The target is an HTH MarR-type domain-containing protein from Actinomycetes, possibly just one domain of it: MGERNKHEAGDHQDPTGDEAGVRELAQAADRLFYAMRRSRAATVGRSGAGLSMAQLTLLEPLSEDAGGDGLPVGKLAAVAEVSVPTATRMLKQLEAAGMVTRQRSPHDDRQVLVRLTADGADRLAAMRTELRARQSEALAHFTPLERRELAAQLQRLAGVIGDTVPRPGGRQTGQR

The starting design is an 80-residue helical minibinder: SHFEDLIKQAQSTLSKMSPKIRKKVLSKFEDIHKADLESLGKAFLDFRKFLRSVDDENVTEILGFAQQLFFRVFLEKASQ

In silico complex, binder last:
């Protein structure tokens, strides 16, 4: 049942083994996306912290803002691919949970900056440690060489796909 | 079909969204599904832009399904 219809022989550029290889890759990618969604759902349900994956995605840039003054809500919204009102509502929930603080920028009264609390940073680090442990368990099925080869191929694939679609969450050029 | 299976997987998330938003989300999935390679990027960018305009936290999970569909359509069309 994986055979393409007979009409393809006349219009295809080259019906080599590439069709079967592309189909296998597409099916593998579907299985990967499905597994990742299930893993995310299980993590949210198991964490006990009450944090959704959307909330975790929203917090990710703050873990890299070490020693900084915090990040504006608009930047967090852009990285998380949500509207500013949605990000604001989620950040209010996170503030109520003790994960972040929100303060007006000392340099721009109209800008609200978001920082991780000490407890928020600790809880986020603990969740990252758990995720890394799961990754380490999964990666135990691969040798170090296999991991490097997989990473290289995924990076190449990401580059090819990226040429089709601008990258999410921000500007590539930096000047807009 | 793969599209139908993907929509089935998305149903639990879609059911949490308002009917108006859900209808538009489904229309955007169709746009990606029916795109050729030349229009696929625009269909995805339009979908992402729409989701960023929606005040609904479920858009994050919907974006994940949209990325999956985009990837599948890209691979299928690039082989033609």
């Amino acid at each position: 049942m994986g055979e393409r219809n007979k009409h393809e022989a006349g219009d295809h550029q080259d019906p080599t083994g590439d069709e079967a290889g592309v189909r296998e890759l597409a099916q593998a990618a579907d299985r990967l996306f499905y597994a990742m969604r299930r893993s995310r759902a299980a993590t949210v349900g198991r964490s006990g912290a009450g944090l959704s994956m959307a909330q975790l995605t929203l917090l990710e840039p703050l873990s890299e803002d070490a020693g900084g003054d915090g990040l504006p809500v608009g930047k967090l919204a852009a990285v998380a691919e949500v509207s500013v009102p949605t990000a604001t509502r989620m950040l209010k929930q996170l503030e109520a949970a003790g994960m972040v603080t929100r303060q007006r920028s000392p340099h721009d009264d109209r800008q609200v900056l978001v920082r991780l609390t000490a407890d928020g940073a600790d809880r986020l680090a603990a969740m990252r440690t758990e995720l890394r442990a799961r990754q380490s368990e999964a990666l135990a099925h691969f040798t170090p060489l296999e991991r490097r080869e997989l990473a290289a191929q995924l990076q190449r694939l990401a580059g090819v796909i990226g040429d089709t679609v601008p990258r999410p969450g921000g500007r590539q050029t930096g000047q807009r | 079909s793969h599209f139908e299976d993907l929509i089935k997987q998305a149903q639990s998330t879609l059911s949490k969204m308002s009917p108006k938003i859900r209808k538009k989300v489904l229309s955007k999935f169709e746009d990606i599904h029916k795109a050729d390679l030349e229009s696929l990027g625009k269909a995805f960018l339009d979908f992402r832009k729409f989701l960023r305009s929606v005040d609904d936290e479920n858009v994050t999970e919907i974006l994940g399904f949209a990325q999956q569909l985009f990837f599948r359509v890209f691979l299928e069309k690039a082989s033609q």

The site on the target is mostly helical. One side is largely nonpolar, with Leu25, Ala29, Phe33, Leu157 and Ile161 bordered by Asp30 and Arg37. The other has Ala54, Thr57, Val82 and Met90, along with the polar Glu81, Thr86 and Arg89. All structures and binding outcomes here are computed, and none is measured.

The starting design, our current lead, has no reliable pose on the target. The first variant changes its Glu57 to Leu and Gln67 to Asn, both in helix 4, and in the model this appears to leave binding unaffected. The pose stays uncertain, so there are no contacts to interpret, and neither replacement is kept.

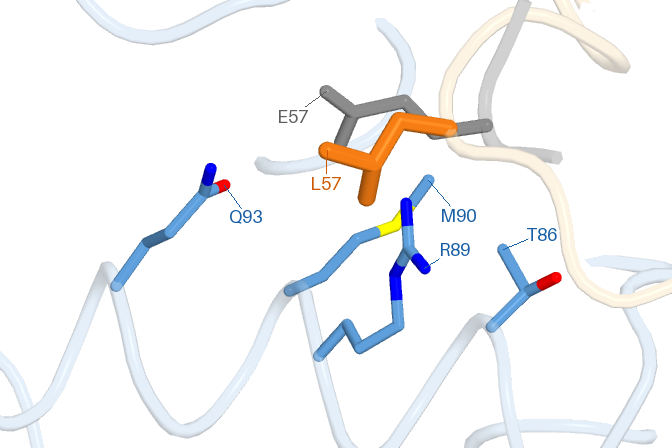
Binder Glu57 to Leu, with the old side chain gray, the new one orange, and target Thr86, Arg89, Met90 and Gln93 blue. Throughout, dashed lines are the polar contacts of just the one model drawn; a bond that most other predictions lack is treated as absent in the text.

Farther along helix 4, where contacts are equally undefined, Arg72 to Glu reverses a charge and Leu75 to Phe adds bulk. This variant shows reduced predicted binding and is dropped. It too lacks a dependable pose, so the structure offers no explanation.

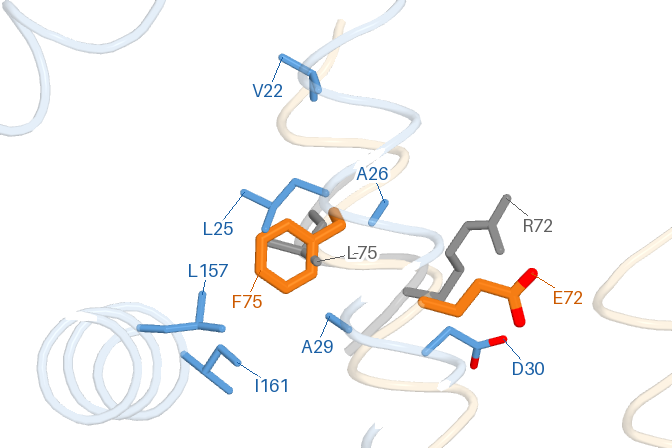
Binder Arg72 to Glu and Leu75 to Phe, with target Leu25, Ala26, Asp30 and Leu157.

Thr60 to Ile, also in helix 4 and without an assignable partner, trades a hydroxyl for hydrocarbon. The result is probably a better binder, by prediction, and becomes the current lead. A defined pose emerges, with Ile60 nestled against target Ala54, Thr57 and Val82. Isoleucine keeps threonine's branching and likely fills this mostly nonpolar patch better.

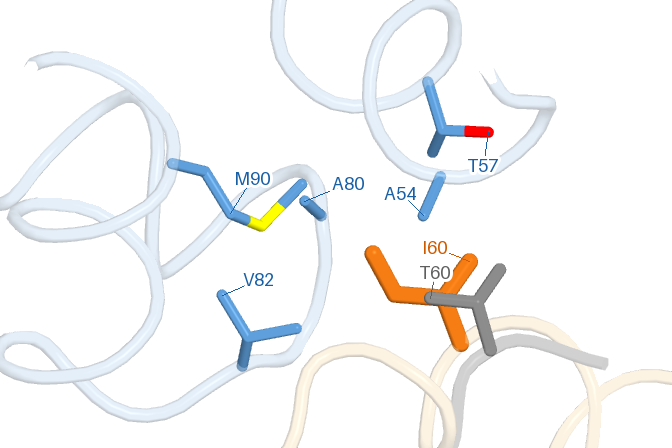
Binder Thr60 to Ile, with target Ala54, Thr57, Val82 and Met90.

The next variant combines Ile60 to Phe, at that same patch, with Gln67 to Leu and Phe74 to Leu. Gln67 grazes target Phe33, while Phe74 rests on target Val160, Ile161 and Thr164. Predicted affinity falls sharply, and the lead stands. The pose is no longer reliable: a ring may crowd position 60, or leucine may underfill position 74, but the effects cannot be separated.

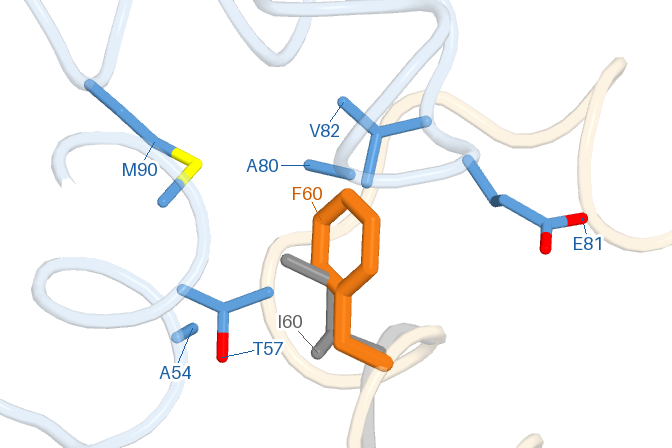
Binder Ile60 to Phe, laid onto the earlier design's pose, with target Ala54, Thr57, Val82 and Met90.

Asp55 to Ile, Phe65 to Leu and Leu75 to Met come together. Asp55, in a binder loop, hydrogen-bonds to target Thr86 and forms a salt bridge with target Arg89. In helix 4, Phe65 lies against target Arg37, and Leu75 against target Leu25 and Ala26. Modelled binding parallels the current lead, which is retained. Ile55 exchanges the polar bonds for packing with target Pro85, Leu65 keeps the old contact, and Met75 additionally reaches target Leu157. Gains and losses may cancel.

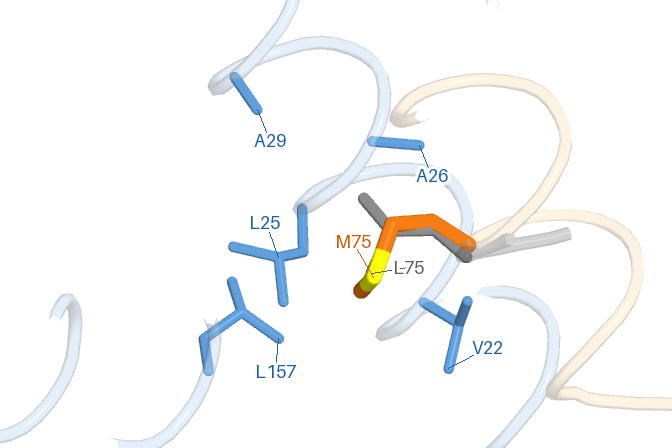
Binder Leu75 to Met, with target Leu25, Ala26 and Leu157.

Phe65 to Leu alone removes the ring beside target Arg37. The binder is expected to hold the target about as firmly, and the replacement is not kept. Leucine leans on the same arginine, suggesting that this contact needs no aromatic ring.

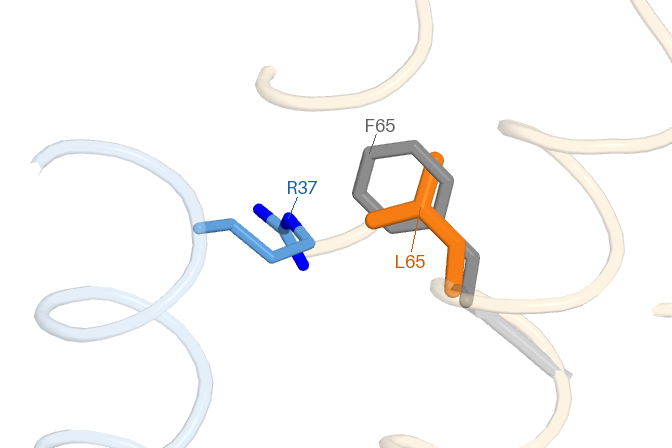
Binder Phe65 to Leu, with target Arg37.

Leu45 to Arg and Phe65 to Asp put charges where the binder meets target Val165 and Pro166, from helix 3, and target Arg37, from helix 4. Modelled binding appears unaffected, and the lead stays. Arg45 finds no stable partner, while Asp65 forms a salt bridge with target Arg37. Binder Arg52 also gains a salt bridge to target Glu81, and binder Gln68 a hydrogen bond to target Asp30. These polar links may offset the lost packing.

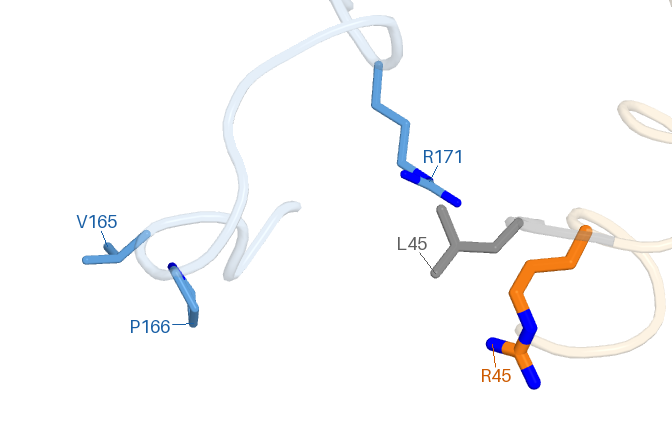
Binder Leu45 to Arg, with target Val165, Pro166 and Arg171.

Gln68 to Arg alters a helix 4 residue that lies against target Phe33 and hydrogen-bonds to target Arg37. The variant shows weaker predicted binding and is set aside. Its placement becomes uncertain, plausibly because a long, positive side chain sits poorly beside the target's own arginine.

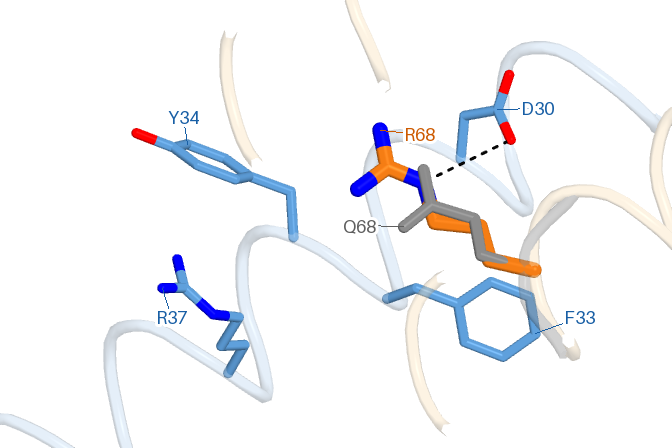
Binder Gln68 to Arg, with target Asp30, Phe33, Tyr34 and Arg37.

Arg52 to His is paired with Val54 to Ser. Arg52, in helix 3, contacts target Glu81, and Val54, in the following loop, brushes target Ser83 and Thr86. The prediction is a probably worse binder, so neither is kept. No trustworthy pose remains. A shorter, mostly neutral histidine may suit the glutamate less well, though the serine could also be responsible.

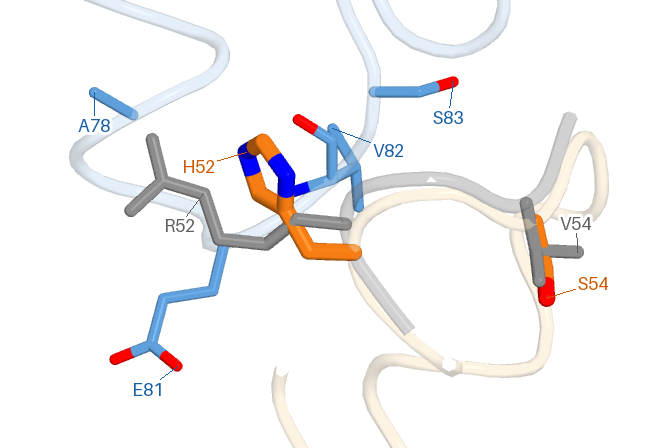
Binder Arg52 to His and Val54 to Ser, with target Glu81, Val82 and Ser83.

Lys42 to Glu reverses a helix 3 charge that only skims target Pro166. Computed affinity stays about where it was, and the lead is unchanged. Glutamate makes the same glancing contact, so this position is probably too peripheral for charge to matter much.

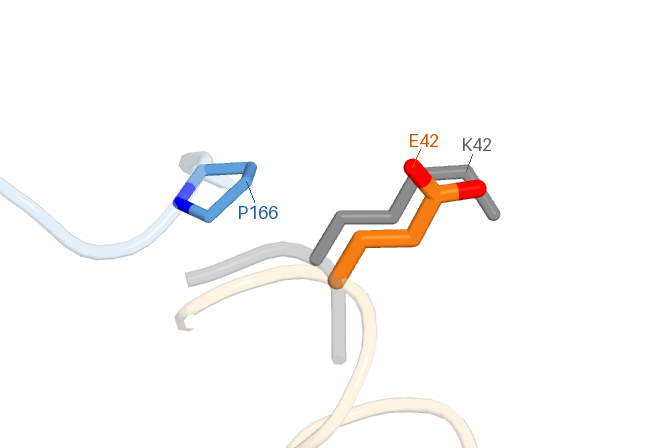
Binder Lys42 to Glu, with target Pro166.

Phe71 to Ile shrinks a helix 4 side chain seated among target Ala29, Phe33, Leu157 and Ile161. Predicted binding roughly matches the current lead, which keeps its phenylalanine. Ile71 reaches only target Phe33 and Ile161, which apparently provides enough hydrophobic contact.

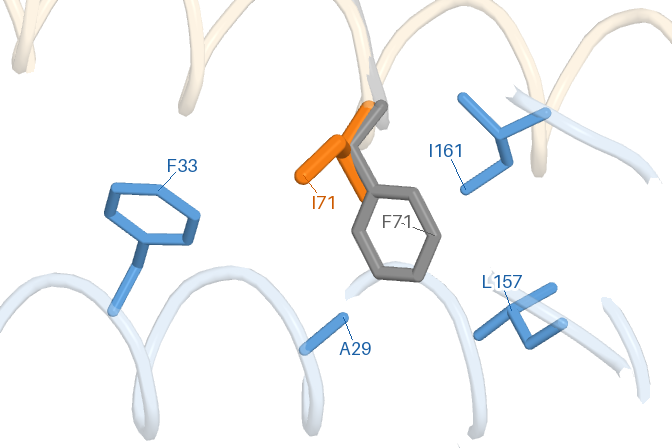
Binder Phe71 to Ile, with target Ala29, Phe33, Leu157 and Ile161.

Leu63 to Asn and Gln67 to Leu change helix 4 residues that respectively rest on target Glu81 and graze target Phe33. The modelled hold is about as firm as before, and neither is carried forward. Asn63 largely lets go of the glutamate while Leu67 settles against the ring, perhaps an even trade. Binder Glu57 also gains a salt bridge with target Arg89, and binder Ile60 reaches target Met90, without evident net benefit.

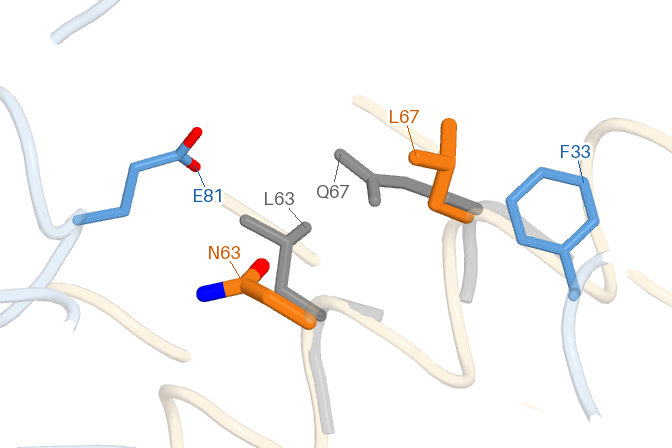
Binder Leu63 to Asn and Gln67 to Leu, with target Phe33 and Glu81.

Gln68 to His returns to the glutamine that touches target Phe33 and Arg37. In the model it appears to enhance binding, and it joins Ile60 in the current lead. His68 hydrogen-bonds to target Asp30 and lies against target Phe33 and Tyr34. A compact, mostly neutral ring likely serves this mixed acidic and aromatic surface better than flexible glutamine or long, charged arginine.

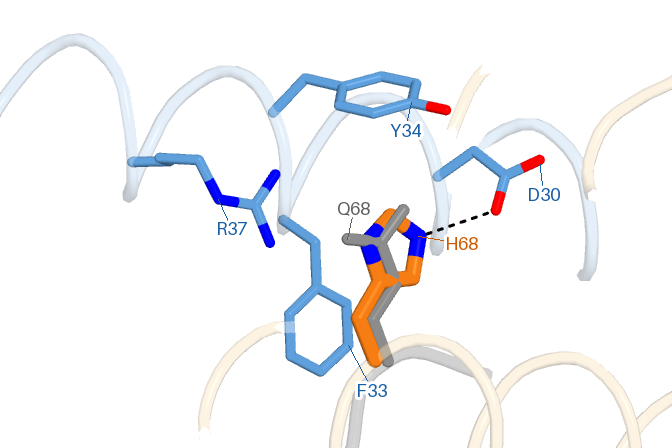
Binder Gln68 to His, with target Asp30, Phe33, Tyr34 and Arg37.

Gln9 to Asn and Val59 to Phe alter a helix 1 contact with target Tyr34 and a helix 4 contact with target Val82. The variant outperforms the current lead in predicted binding and takes its place. Asn9 stays on the tyrosine, Phe59 meets target Glu81, and the pose shifts. Binder Leu6 gains a backbone hydrogen bond to target Tyr34, and binder Asp55 engages target Ser83, while binder Asp56 and Ile60 lose their links to target Thr86 and Ala54, respectively. The gain may come from this reseating, and neither replacement can be credited alone.

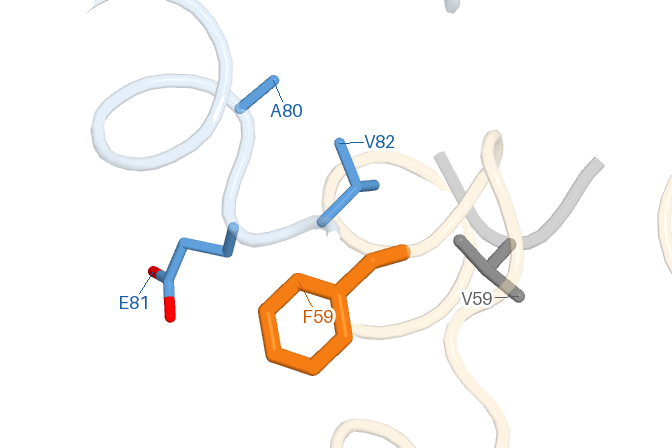
Binder Val59 to Phe, with target Ala80, Glu81 and Val82.

Arg52 to Lys, Phe59 to Val and Gly64 to Pro are made together. In the lead, Arg52 forms a salt bridge with target Glu81, Phe59 rests on that same residue, and Gly64, in helix 4, hardly reaches target Phe33. This is predicted to be a better binder, and it becomes the lead. Lys52 lies along target Glu81, Val59 returns to target Val82, and Pro64 presses against target Phe33. Binder Asp55 leaves target Ser83 for a salt bridge with target Arg89, and binder Asp56 and Ile60 recover their lost contacts. Proline usually strains a helix, but here it may supply nonpolar surface that glycine lacks, although its contribution is not isolated.

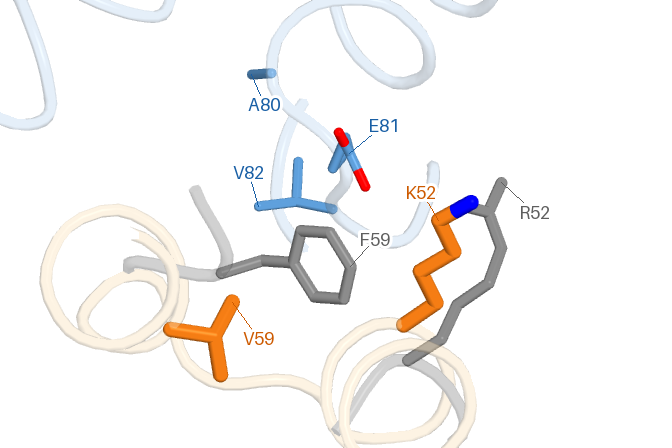
Binder Arg52 to Lys and Phe59 to Val, with target Ala80, Glu81 and Val82.

That variant is the best overall, with a confidently modelled interface and far better predicted binding than the start. It carries Gln9 to Asn, Arg52 to Lys, Thr60 to Ile, Gly64 to Pro and Gln68 to His: SHFEDLIKNAQSTLSKMSPKIRKKVLSKFEDIHKADLESLGKAFLDFRKFLKSVDDENVIEILPFAQHLFFRVFLEKASQ

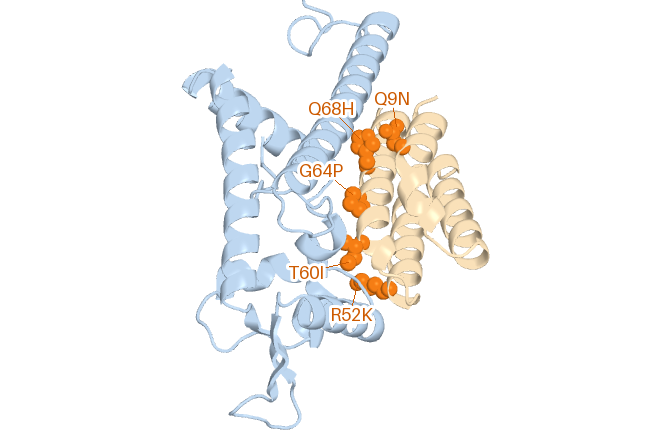
The final complex, with the target pale blue, the binder pale orange, and side chains that differ from the start as orange spheres.

The predictions favor a binder whose helix 4 spans both sides of the site. The clearest preferences are isoleucine at 60, against target Ala54, Thr57, Val82 and Met90, and histidine at 68, bonded to target Asp30 beside Phe33. Hydrophobic binder residues at 70, 71, 74 and 75 cover the nonpolar face around target Leu25, Leu157 and Ile161, and binder Pro64 adds packing on target Phe33. Around them, charges are complementary: binder Arg48 and Lys52 face target Glu81, while binder Asp55, Glu61 and Arg72 pair with target Arg89, Arg37 and Asp30, respectively.

Binder positions 42 and 65 look permissive, and 71 accepts a smaller hydrophobe. The predictions argue against arginine at 68. With less certainty, since these were tried only in combinations, they also discourage phenylalanine at 60 or 75, leucine at 74, glutamate at 72, and histidine at 52 with serine at 54.